# A Minibinder for the Helix and Sheet Edge of a Roadblock/LAMTOR2 Domain

A site that combines nonpolar side chains with the edge of a β-sheet poses two chemical problems at once. The side chains call for a complementary shape that excludes water, while the strand backbone calls for hydrogen-bond partners at particular distances and angles. The Roadblock/LAMTOR2 domain-containing protein from a Chloroflexota bacterium presented such a site.

Target sequence, possibly one domain of the protein: MTSASDLHAGIQRLPGVTGAAVWRVGEIPTGDLGGRGGSIGPGLLSASIGTMEQAVETTGLGQIAEIWFVTQDTQCLALRSGQWQAVVIGGLELDVDNVRDSLTSLLAANDEPGA

Starting minibinder, 94 residues: SELEELAEQFMKAVGATEAQRELIRKAVEKVKEEAKEGGEAEVIKIEIEPEEEISLSFIFILMNFIFTLIALIRGKKGNKSNFVIYLNIVPKPQ

Backbone model:
Amino acid sequence: MTSASDLHAGIQRLPGVTGAAVWRVGEIPTGDLGGRGGSIGPGLLSASIGTMEQAVETTGLGQIAEIWFVTQDTQCLALRSGQWQAVVIGGLELDVDNVRDSLTSLLAANDEPGA
Amino acid sequence: SELEELAEQFMKAVGATEAQRELIRKAVEKVKEEAKEGGEAEVIKIEIEPEEEISLSFIFILMNFIFTLIALIRGKKGNKSNFVIYLNIVPKPQ
């Protein structure tokens, strides 16, 4: 069973990632978004994503698979795989497609509990 | 104009600046366009161009509002879908 700290370290090493947070659903995030994240802290981050998920689920609309946003100098990707949620942030040079694939694989590989 | 009324309430609730209000207005128009196509939503793309630099904290608050609007429109139709949401806040040209 990989710890959130080990998983965070792996995510942080992905090319172009300048900040990352990872957590099991309902738990406090490990990591933060770094300088590109401004003043957003891990509590606000997980609360914001959780509220978005509740809005979608409460109305019976479905599930959020991925959130991707781009600003003037920043890209942010949030996704969930199994019981893991993660947010990564980088500059406009971030290869979101590559990061999405790598992040999904990392989270999936670490989602299985020990026997 | 139910969406416009909700947008006004949101702007007042968060004490939105004029730049933030313009961003919210653009977001409402884009949600109206995307939500009209209803049914199975694999990817929802919302592209907006802010007048000024927008903080990341406000972007998360705005995204919560956007999801609420989408849920209201598509939930009324009774559809279920999985979402991939793409929000593109395009930088101002220099």
């Amino acid at each position: 069973m990989t710890s959130a700290s080990d998983l965070h370290a792996g995510i942080q090493r992905l090319p172009g990632v300048t900040g990352a947070a990872v957590w099991r659903v309902g738990e406090i995030p490990t990591g933060d978004l770094g300088g590109r994240g401004g003043s957003i802290g891990p509590g606000l981050l997980s609360a914001s994503i959780g509220t978005m998920e509740q809005a979608v689920e409460t109305t019976g609309l479905g599930q959020i698979a991925e959130i991707w946003f781009v600003t003037q100098d920043t890209q942010c990707l949030a996704l969930r795989s199994g019981q893991w949620q993660a947010v990564v942030i980088g500059g406009l040079e971030l290869d979101v497609d590559n990061v999405r694939d790598s992040l999904t694989s990392l989270l999936a590989a670490n989602d299985e509990p020990g026997a | 104009s139910e969406l416009e009324e909700l947008a006004e309430q949101f702007m007042k609730a968060v004490g939105a600046t004029e730049a933030q209000r313009e961003l919210i207005r653009k977001a409402v128009e884009k949600v109206k366009e995307e939500a009209k196509e209803g049914g199975e939503a694999e990817v929802i793309k919302i592209e907006i161009e802010p007048e000024e630099e927008i903080s990341l904290s406000f972007i998360f608050i705005l995204m919560n509002f956007i999801f609420t609007l989408i849920a209201l429109i598509r939930g009324k139709k009774g559809n279920k879908s999985n979402f991939v949401i793409y929000l593109n806040i395009v930088p101002k040209p220099q």

In the starting complex, the binder's third helix laid L56, I59, F60, M63 and F67 across a target surface that included L45, M52, V56, I67 and F69. The binder's second strand and the loop before it paired with the target backbone between L61 and V70.

All structures and all gains or losses in binding were computed, and none was checked by experiment. Each mutant was made from the incumbent, the best design up to that point, and compared with it.

## N64->L

With N64->L, computed binding went down, and the starting design was kept. The helix residue N64 had formed a hydrogen bond to the backbone of target S48 while touching target T51 and M52. Leucine is similar in size but cannot make that bond, which may explain the loss. The mutant could not be placed reliably on the target.

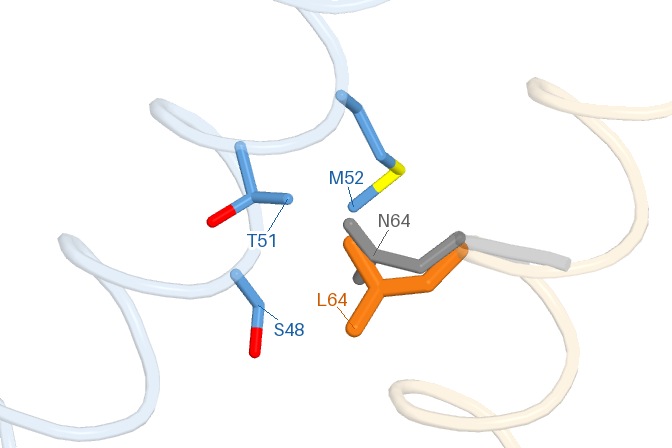
Binder N64->L beside target S48, T51 and M52, with the old side chain gray, the new one orange and target residues blue. Here and below, any dashes link polar atoms that lie close in one sampled model; the text counts only contacts that most of the models share.

## R74->K

The R74->K mutant ranked level with the incumbent and was not adopted. Both side chains reached from the third helix to target L61. Each carries its positive charge on a hydrocarbon stem, and either stem apparently served against the leucine.

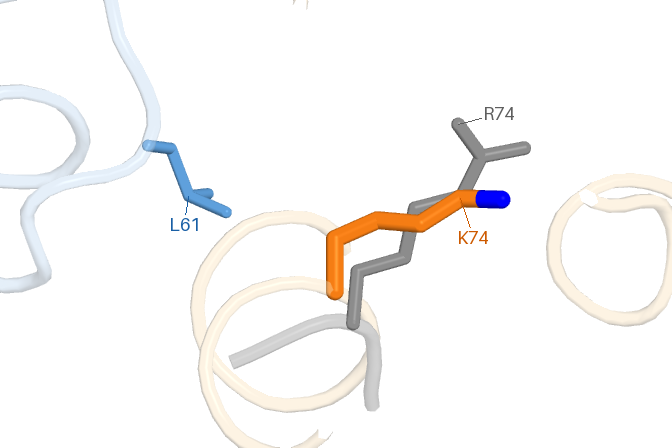
Binder R74->K next to target L61.

## V84->T

The predicted effect of V84->T was neutral, so valine stayed. Both residues lay against target E66 from the binder's second strand. Threonine keeps the β-branched shape that suits a strand, and its hydroxyl brought no evident advantage.

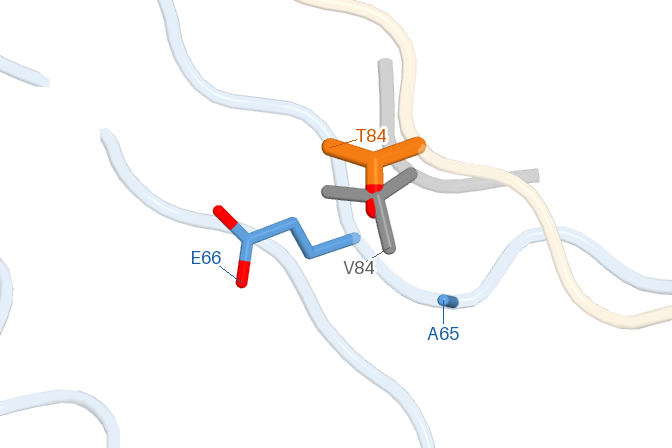
Binder V84->T with target A65 and E66.

## Y86->R

Y86->R left computed binding about where it was and was not retained. Arginine preserved this strand position's contact with target W68, although it brought a positive charge near target R100. In this pose, an aromatic partner for the tryptophan seemed unnecessary.

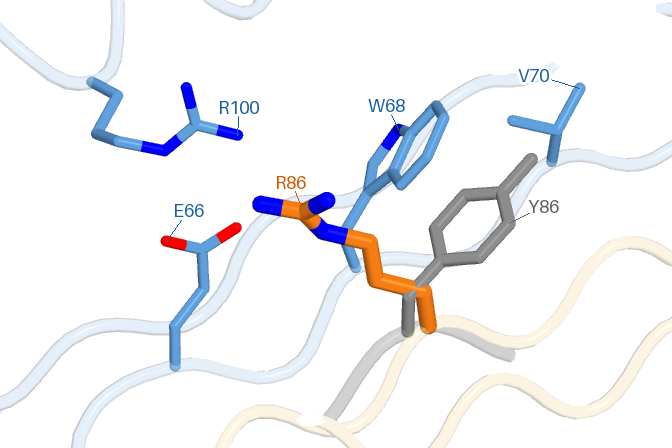
Binder Y86->R among target E66, W68, V70 and R100.

## F67->E

The F67->E mutant underperformed in silico and was discarded. The binder's phenylalanine had projected from the helix into a nonpolar patch formed by target M52, V56, I64 and I67. No dependable pose emerged for glutamate, plausibly because burying a carboxylate there would strip it of water without supplying a polar partner.

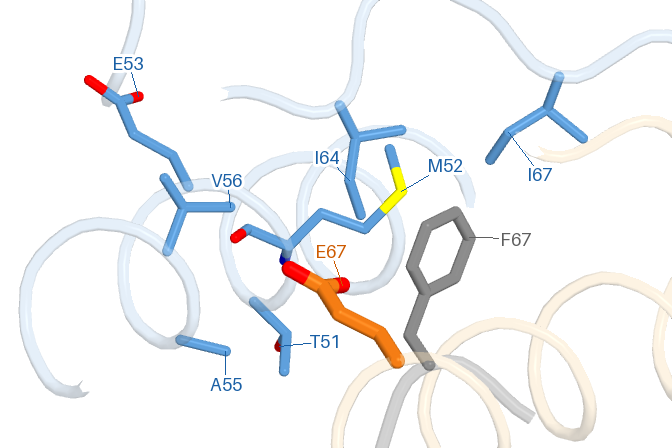
Binder F67->E with surrounding target residues, including M52, V56, I64 and I67.

## F60->Y

By the model, F60->Y made the design far less likely to bind, and phenylalanine was kept. This helix residue had nestled among target I40, L45, S48 and F69. Tyrosine adds only a hydroxyl, so the large loss suggested a pocket with no room or no bonding partner for that group. The mutant's own placement was too uncertain to distinguish these explanations.

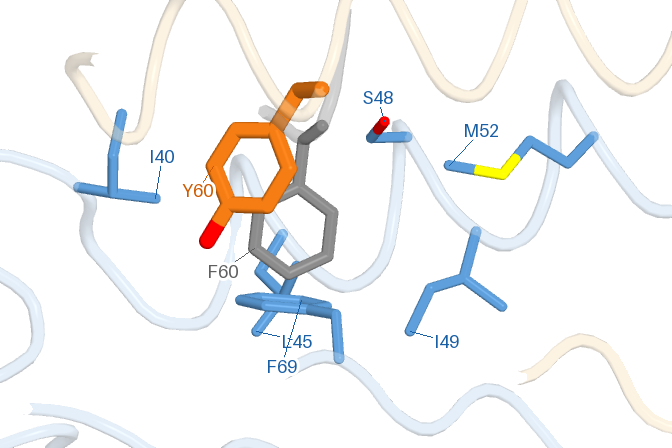
Binder F60->Y amid target I40, L45, S48, I49, M52 and F69.

## K80->M

K80->M made no appreciable difference to the ranking and was set aside. The loop lysine had rested on target G60, whereas methionine met target L61 and formed a backbone hydrogen bond with it. Elsewhere, binder E53 lost its packing against target Q72, so gains and losses may have cancelled.

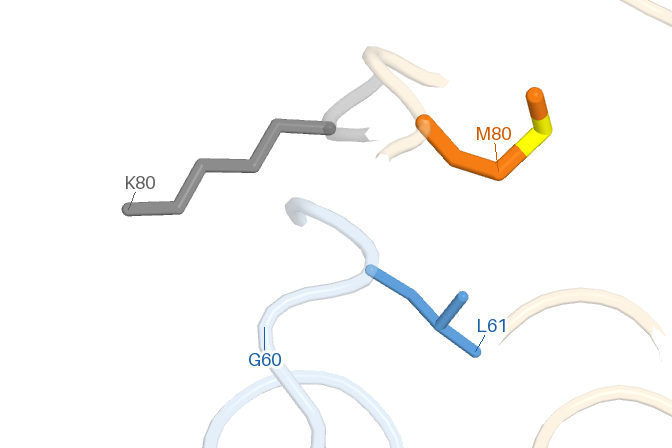
Binder K80->M near target G60 and L61.

## N88->W

The N88->W mutant performed like the incumbent in silico and did not replace it. The strand asparagine had only grazed target V70. Tryptophan made fuller contact, and binder F83 gained a backbone hydrogen bond to target E66. These added contacts did not explain the unchanged ranking.

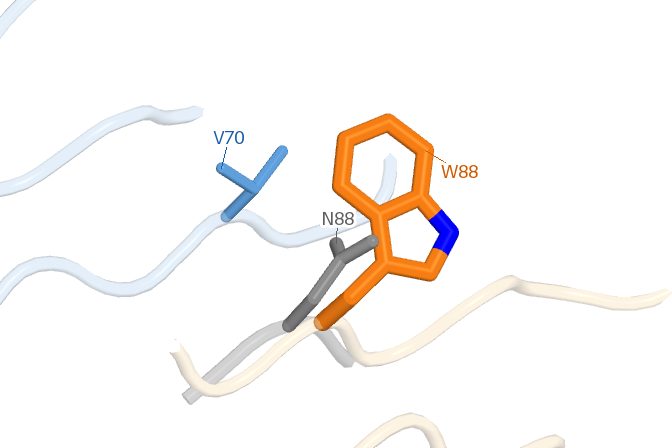
Binder N88->W beside target V70.

## L56->Y + S81->V + F83->I

The mutant L56->Y + S81->V + F83->I ranked lower and was dropped. On the helix, L56 had touched target G37 and F69. In the loop, S81 and F83 had bonded to the target backbone across L61, Q63 and A65, with F83 also meeting target V56. The mutant's pose was unresolved. Extra bulk on the helix or β-branching in the loop could have interfered, but no single substitution could be blamed.

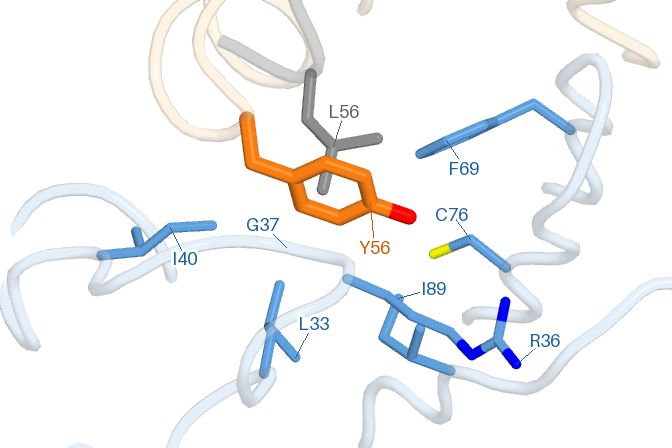
Binder L56->Y with nearby target residues, including G37, I40 and F69.

## F83->Y

Computed binding held steady with F83->Y, and the incumbent stood. The loop's aromatic ring traded target V56 for L61, while its backbone kept the bonds to target Q63 and A65 and added one to E66. Binder M63, however, lost contact with target I67 and F69, perhaps offsetting any benefit.

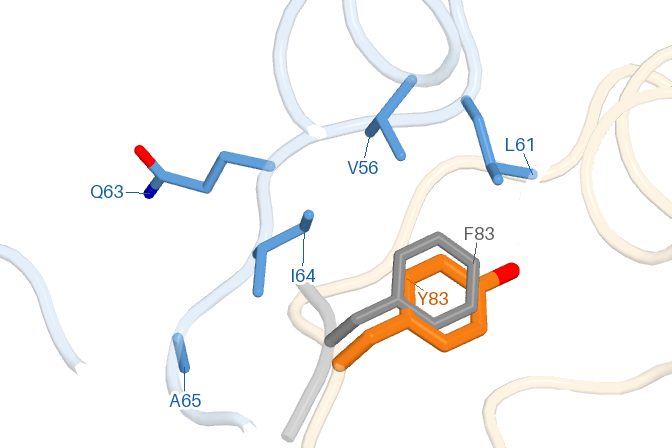
Binder F83->Y with target V56, L61, Q63, I64 and A65.

## L56->K

L56->K had a negative predicted effect and was rejected. Leucine had covered target G37 and F69, and with lysine the model found no convincing arrangement of the complex. A compact nonpolar side chain probably suited this end of the helix better than a long, charged one.

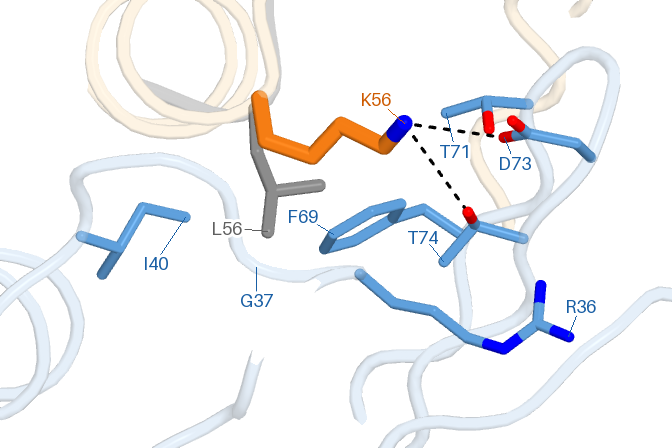
Binder L56->K with target residues including R36, G37, I40, F69 and T71.

## F83->P

The F83->P mutant ranked higher and became the incumbent. Proline gave up the contact with target V56 and the backbone bond to A65, settling against target L61 and G62 while still bonding to Q63.

The pose shifted as well. Binder I70 reached target L61, binder V84 met target A65, and binder I85 gained a backbone bond to target Q63. In exchange, binder N64 lost its interactions with target S48 and T51, and binder A71 left target T59. Because its ring restricts backbone rotation, proline may have shaped the loop for a different pairing with the sheet edge.

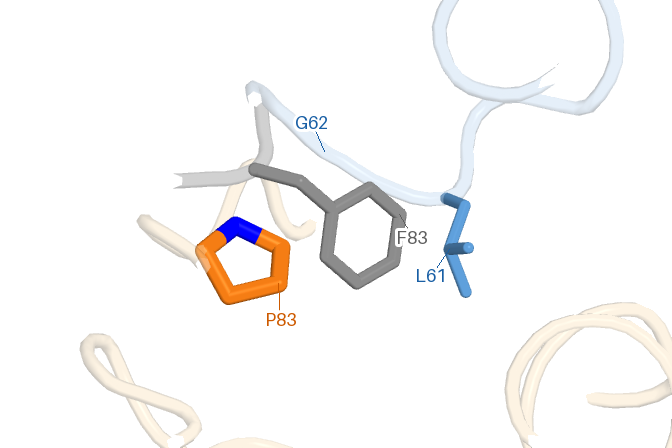
Binder F83->P near target L61 and G62, with the old binder laid onto the new pose.

## I59->V + R74->K + Y86->G

Against the new incumbent, I59->V + R74->K + Y86->G sent computed binding sharply down and was not kept. Binder V59 and K74 maintained the contacts with target F69 and L61, respectively. Y86 had lain against target A65 and E66, but glycine merely brushed target W68, and binder P83 lost its bond to target Q63. Glycine, flexible and poorly suited to strands, was a reasonable suspect, though it was not tested alone.

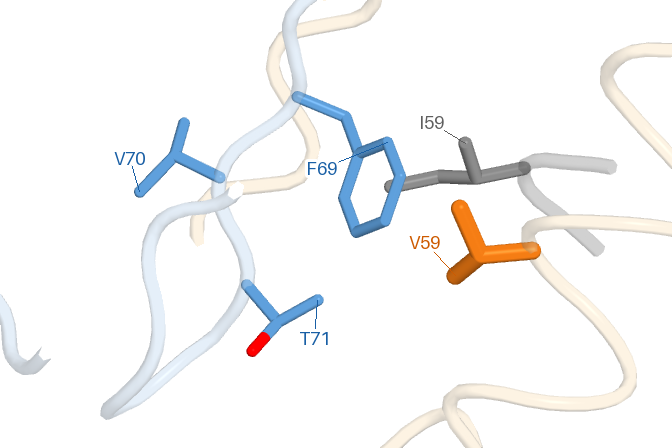
Binder I59->V beside target F69, V70 and T71.

## N82->T + P83->N + Y86->A

The mutant N82->T + P83->N + Y86->A ranked far lower, leaving the incumbent in place. Loop position 82 remained at the fringe of the interface. N83 kept the backbone bond to target Q63 but lacked proline's fit against target L61 and G62, and A86 scarcely reached target E66. Binder I85 also lost its backbone bonds to target Q63 and A65. Together, the substitutions appeared to loosen the start of the strand pairing.

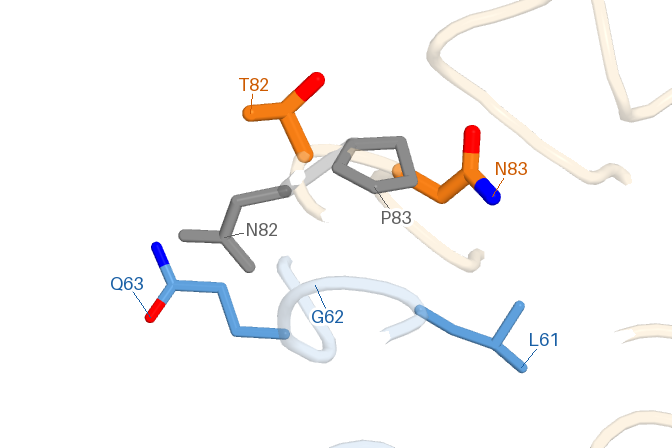
Binder N82->T + P83->N with target L61, G62 and Q63.

## A71->V + R74->I + N82->V

The predicted effect of A71->V + R74->I + N82->V was strongly negative, and none of the three was carried forward. On the helix, R74 had leaned on target L61 and A71 had just reached it, while loop residue N82 had skimmed target G62 and Q63. No trustworthy pose was obtained. The β-branched replacements might have strained the helix or crowded the target loop, but their effects could not be separated.

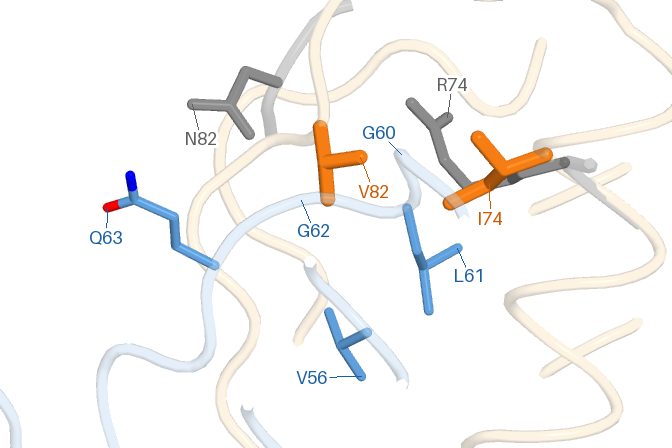
Binder R74->I + N82->V near target G60, L61, G62 and Q63, with the mutant laid onto the earlier design's pose.

## P83->E

P83->E underperformed by a wide margin in silico, so proline stayed. Its contacts with target L61, G62 and Q63 gave way to a complex that could not be modelled with confidence. Glutamate both freed the backbone and introduced a charge near the target leucine, and either change could have disfavored this loop arrangement.

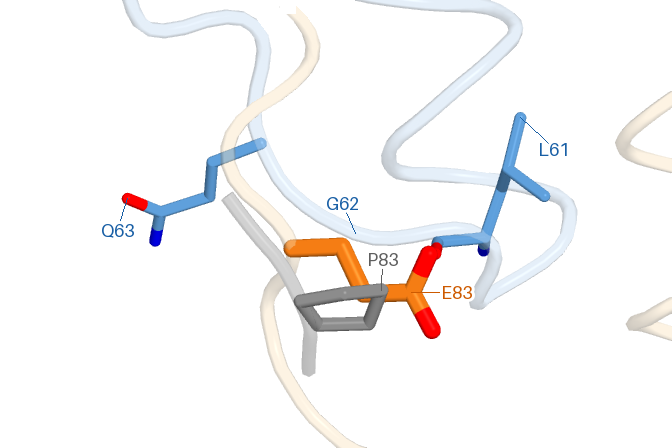
Binder P83->E beside target L61, G62 and Q63, with the mutant superimposed on the earlier design's pose.

## F67->N + P83->V + Y86->L

With F67->N + P83->V + Y86->L, the design was much less likely to bind, by the model, and the incumbent was retained. The substitutions removed the ring facing target M52, V56 and I64, the proline beside target L61, and the tyrosine over target A65 and E66. The new geometry was uncertain. A polar amide in the nonpolar patch and a less constrained loop were both plausible causes, in keeping with the earlier single mutants.

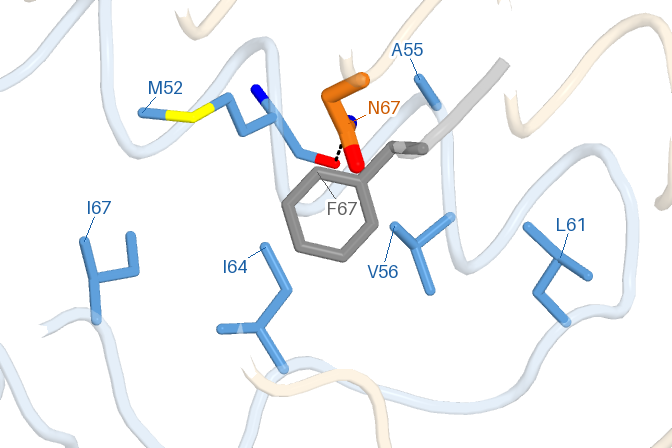
Binder F67->N with target residues including M52, V56, I64 and I67.

## S57->E

Computed binding fell with S57->E, and serine was kept. This helix position had made no consistent contact, whereas glutamate formed a hydrogen bond to target S39 and touched target I40 and L44. The pose moved, adding some contacts elsewhere but separating binder I70 from target L61 and binder P83 from target G62 and Q63. The new interactions may have cost more at the loop than they returned.

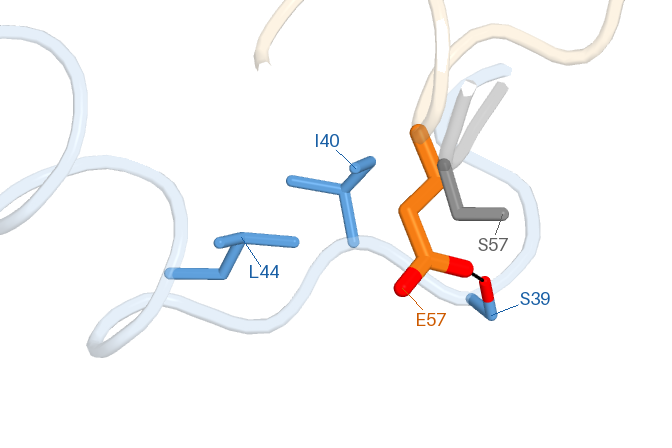
Binder S57->E with target S39, I40 and L44, the old binder overlaid on the new pose.

## I59->V + F67->L + Y86->I

The mutant I59->V + F67->L + Y86->I outperformed the incumbent in silico by a large margin and replaced it. V59 still met target F69, L67 covered target M52, V56 and I64 as phenylalanine had, and I86 kept the contact with target E66. The backbones of binder I54 and L56 gained hydrogen bonds to target T71, and binder I85 settled against target I64, while binder R74 left target L61.

Smaller nonpolar side chains may have let the helix seat more closely, and isoleucine may have steadied the strand. Credit belonged to the combination, since no substitution was isolated and I59->V had also appeared in a much lower-ranked mutant.

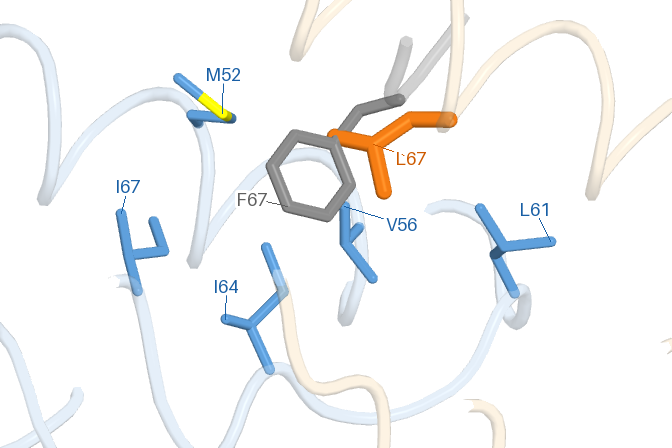
Binder F67->L among target M52, V56, L61, I64 and I67.

## The resulting design: I59->V + F67->L + F83->P + Y86->I

The best design overall carried these four substitutions, ranked far above the start and had a confidently predicted interface.

Final sequence: SELEELAEQFMKAVGATEAQRELIRKAVEKVKEEAKEGGEAEVIKIEIEPEEEISLSFVFILMNFILTLIALIRGKKGNKSNPVIILNIVPKPQ

Its strand had slid along the target by about two residues. Binder L87 now bonded to the backbone of target E66 and W68, the role originally held by binder I85.

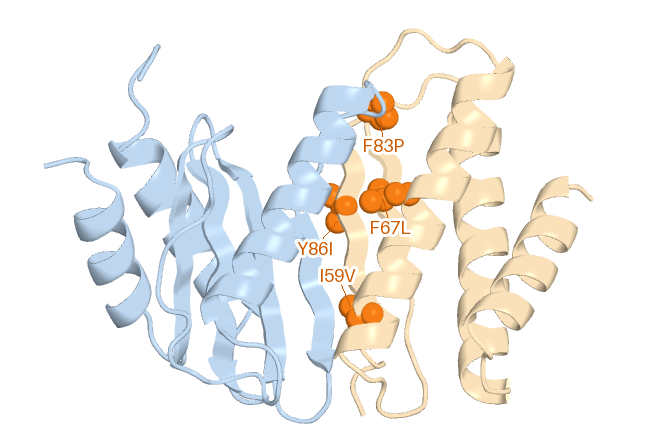
The whole final complex, with the target pale blue, the binder pale orange and side chains that differ from the start as orange spheres.

## What the target wanted from a binder

The predictions favored a nonpolar helix face at binder positions 56, 59, 60, 63 and 67, covering the target surface around M52 and F69. Phenylalanine was strongly preferred to tyrosine at 60, and leucine was preferred to lysine at 56. Valine at 59 and leucine at 67 served in the best combination, alongside the unchanged M63, whereas glutamate at 67 was disfavored. Added hydrophobicity was not always helpful, since asparagine outranked leucine at 64 in the starting pose.

Along the sheet edge, the favored design paired the backbones of binder I85, L87 and I89 with the target from Q63 to V70. Proline at binder position 83 led into that strand, and isoleucine occupied 86. Glycine, alanine and leucine at 86 appeared only in combinations that ranked far lower. Binder positions 74, 80, 84 and 88 tolerated the single substitutions tried in the starting design.

The predictions thus argued against adding charge or polarity to the nonpolar helix face, replacing the loop proline, or gaining a peripheral contact at the expense of the fit around target L61 to Q63.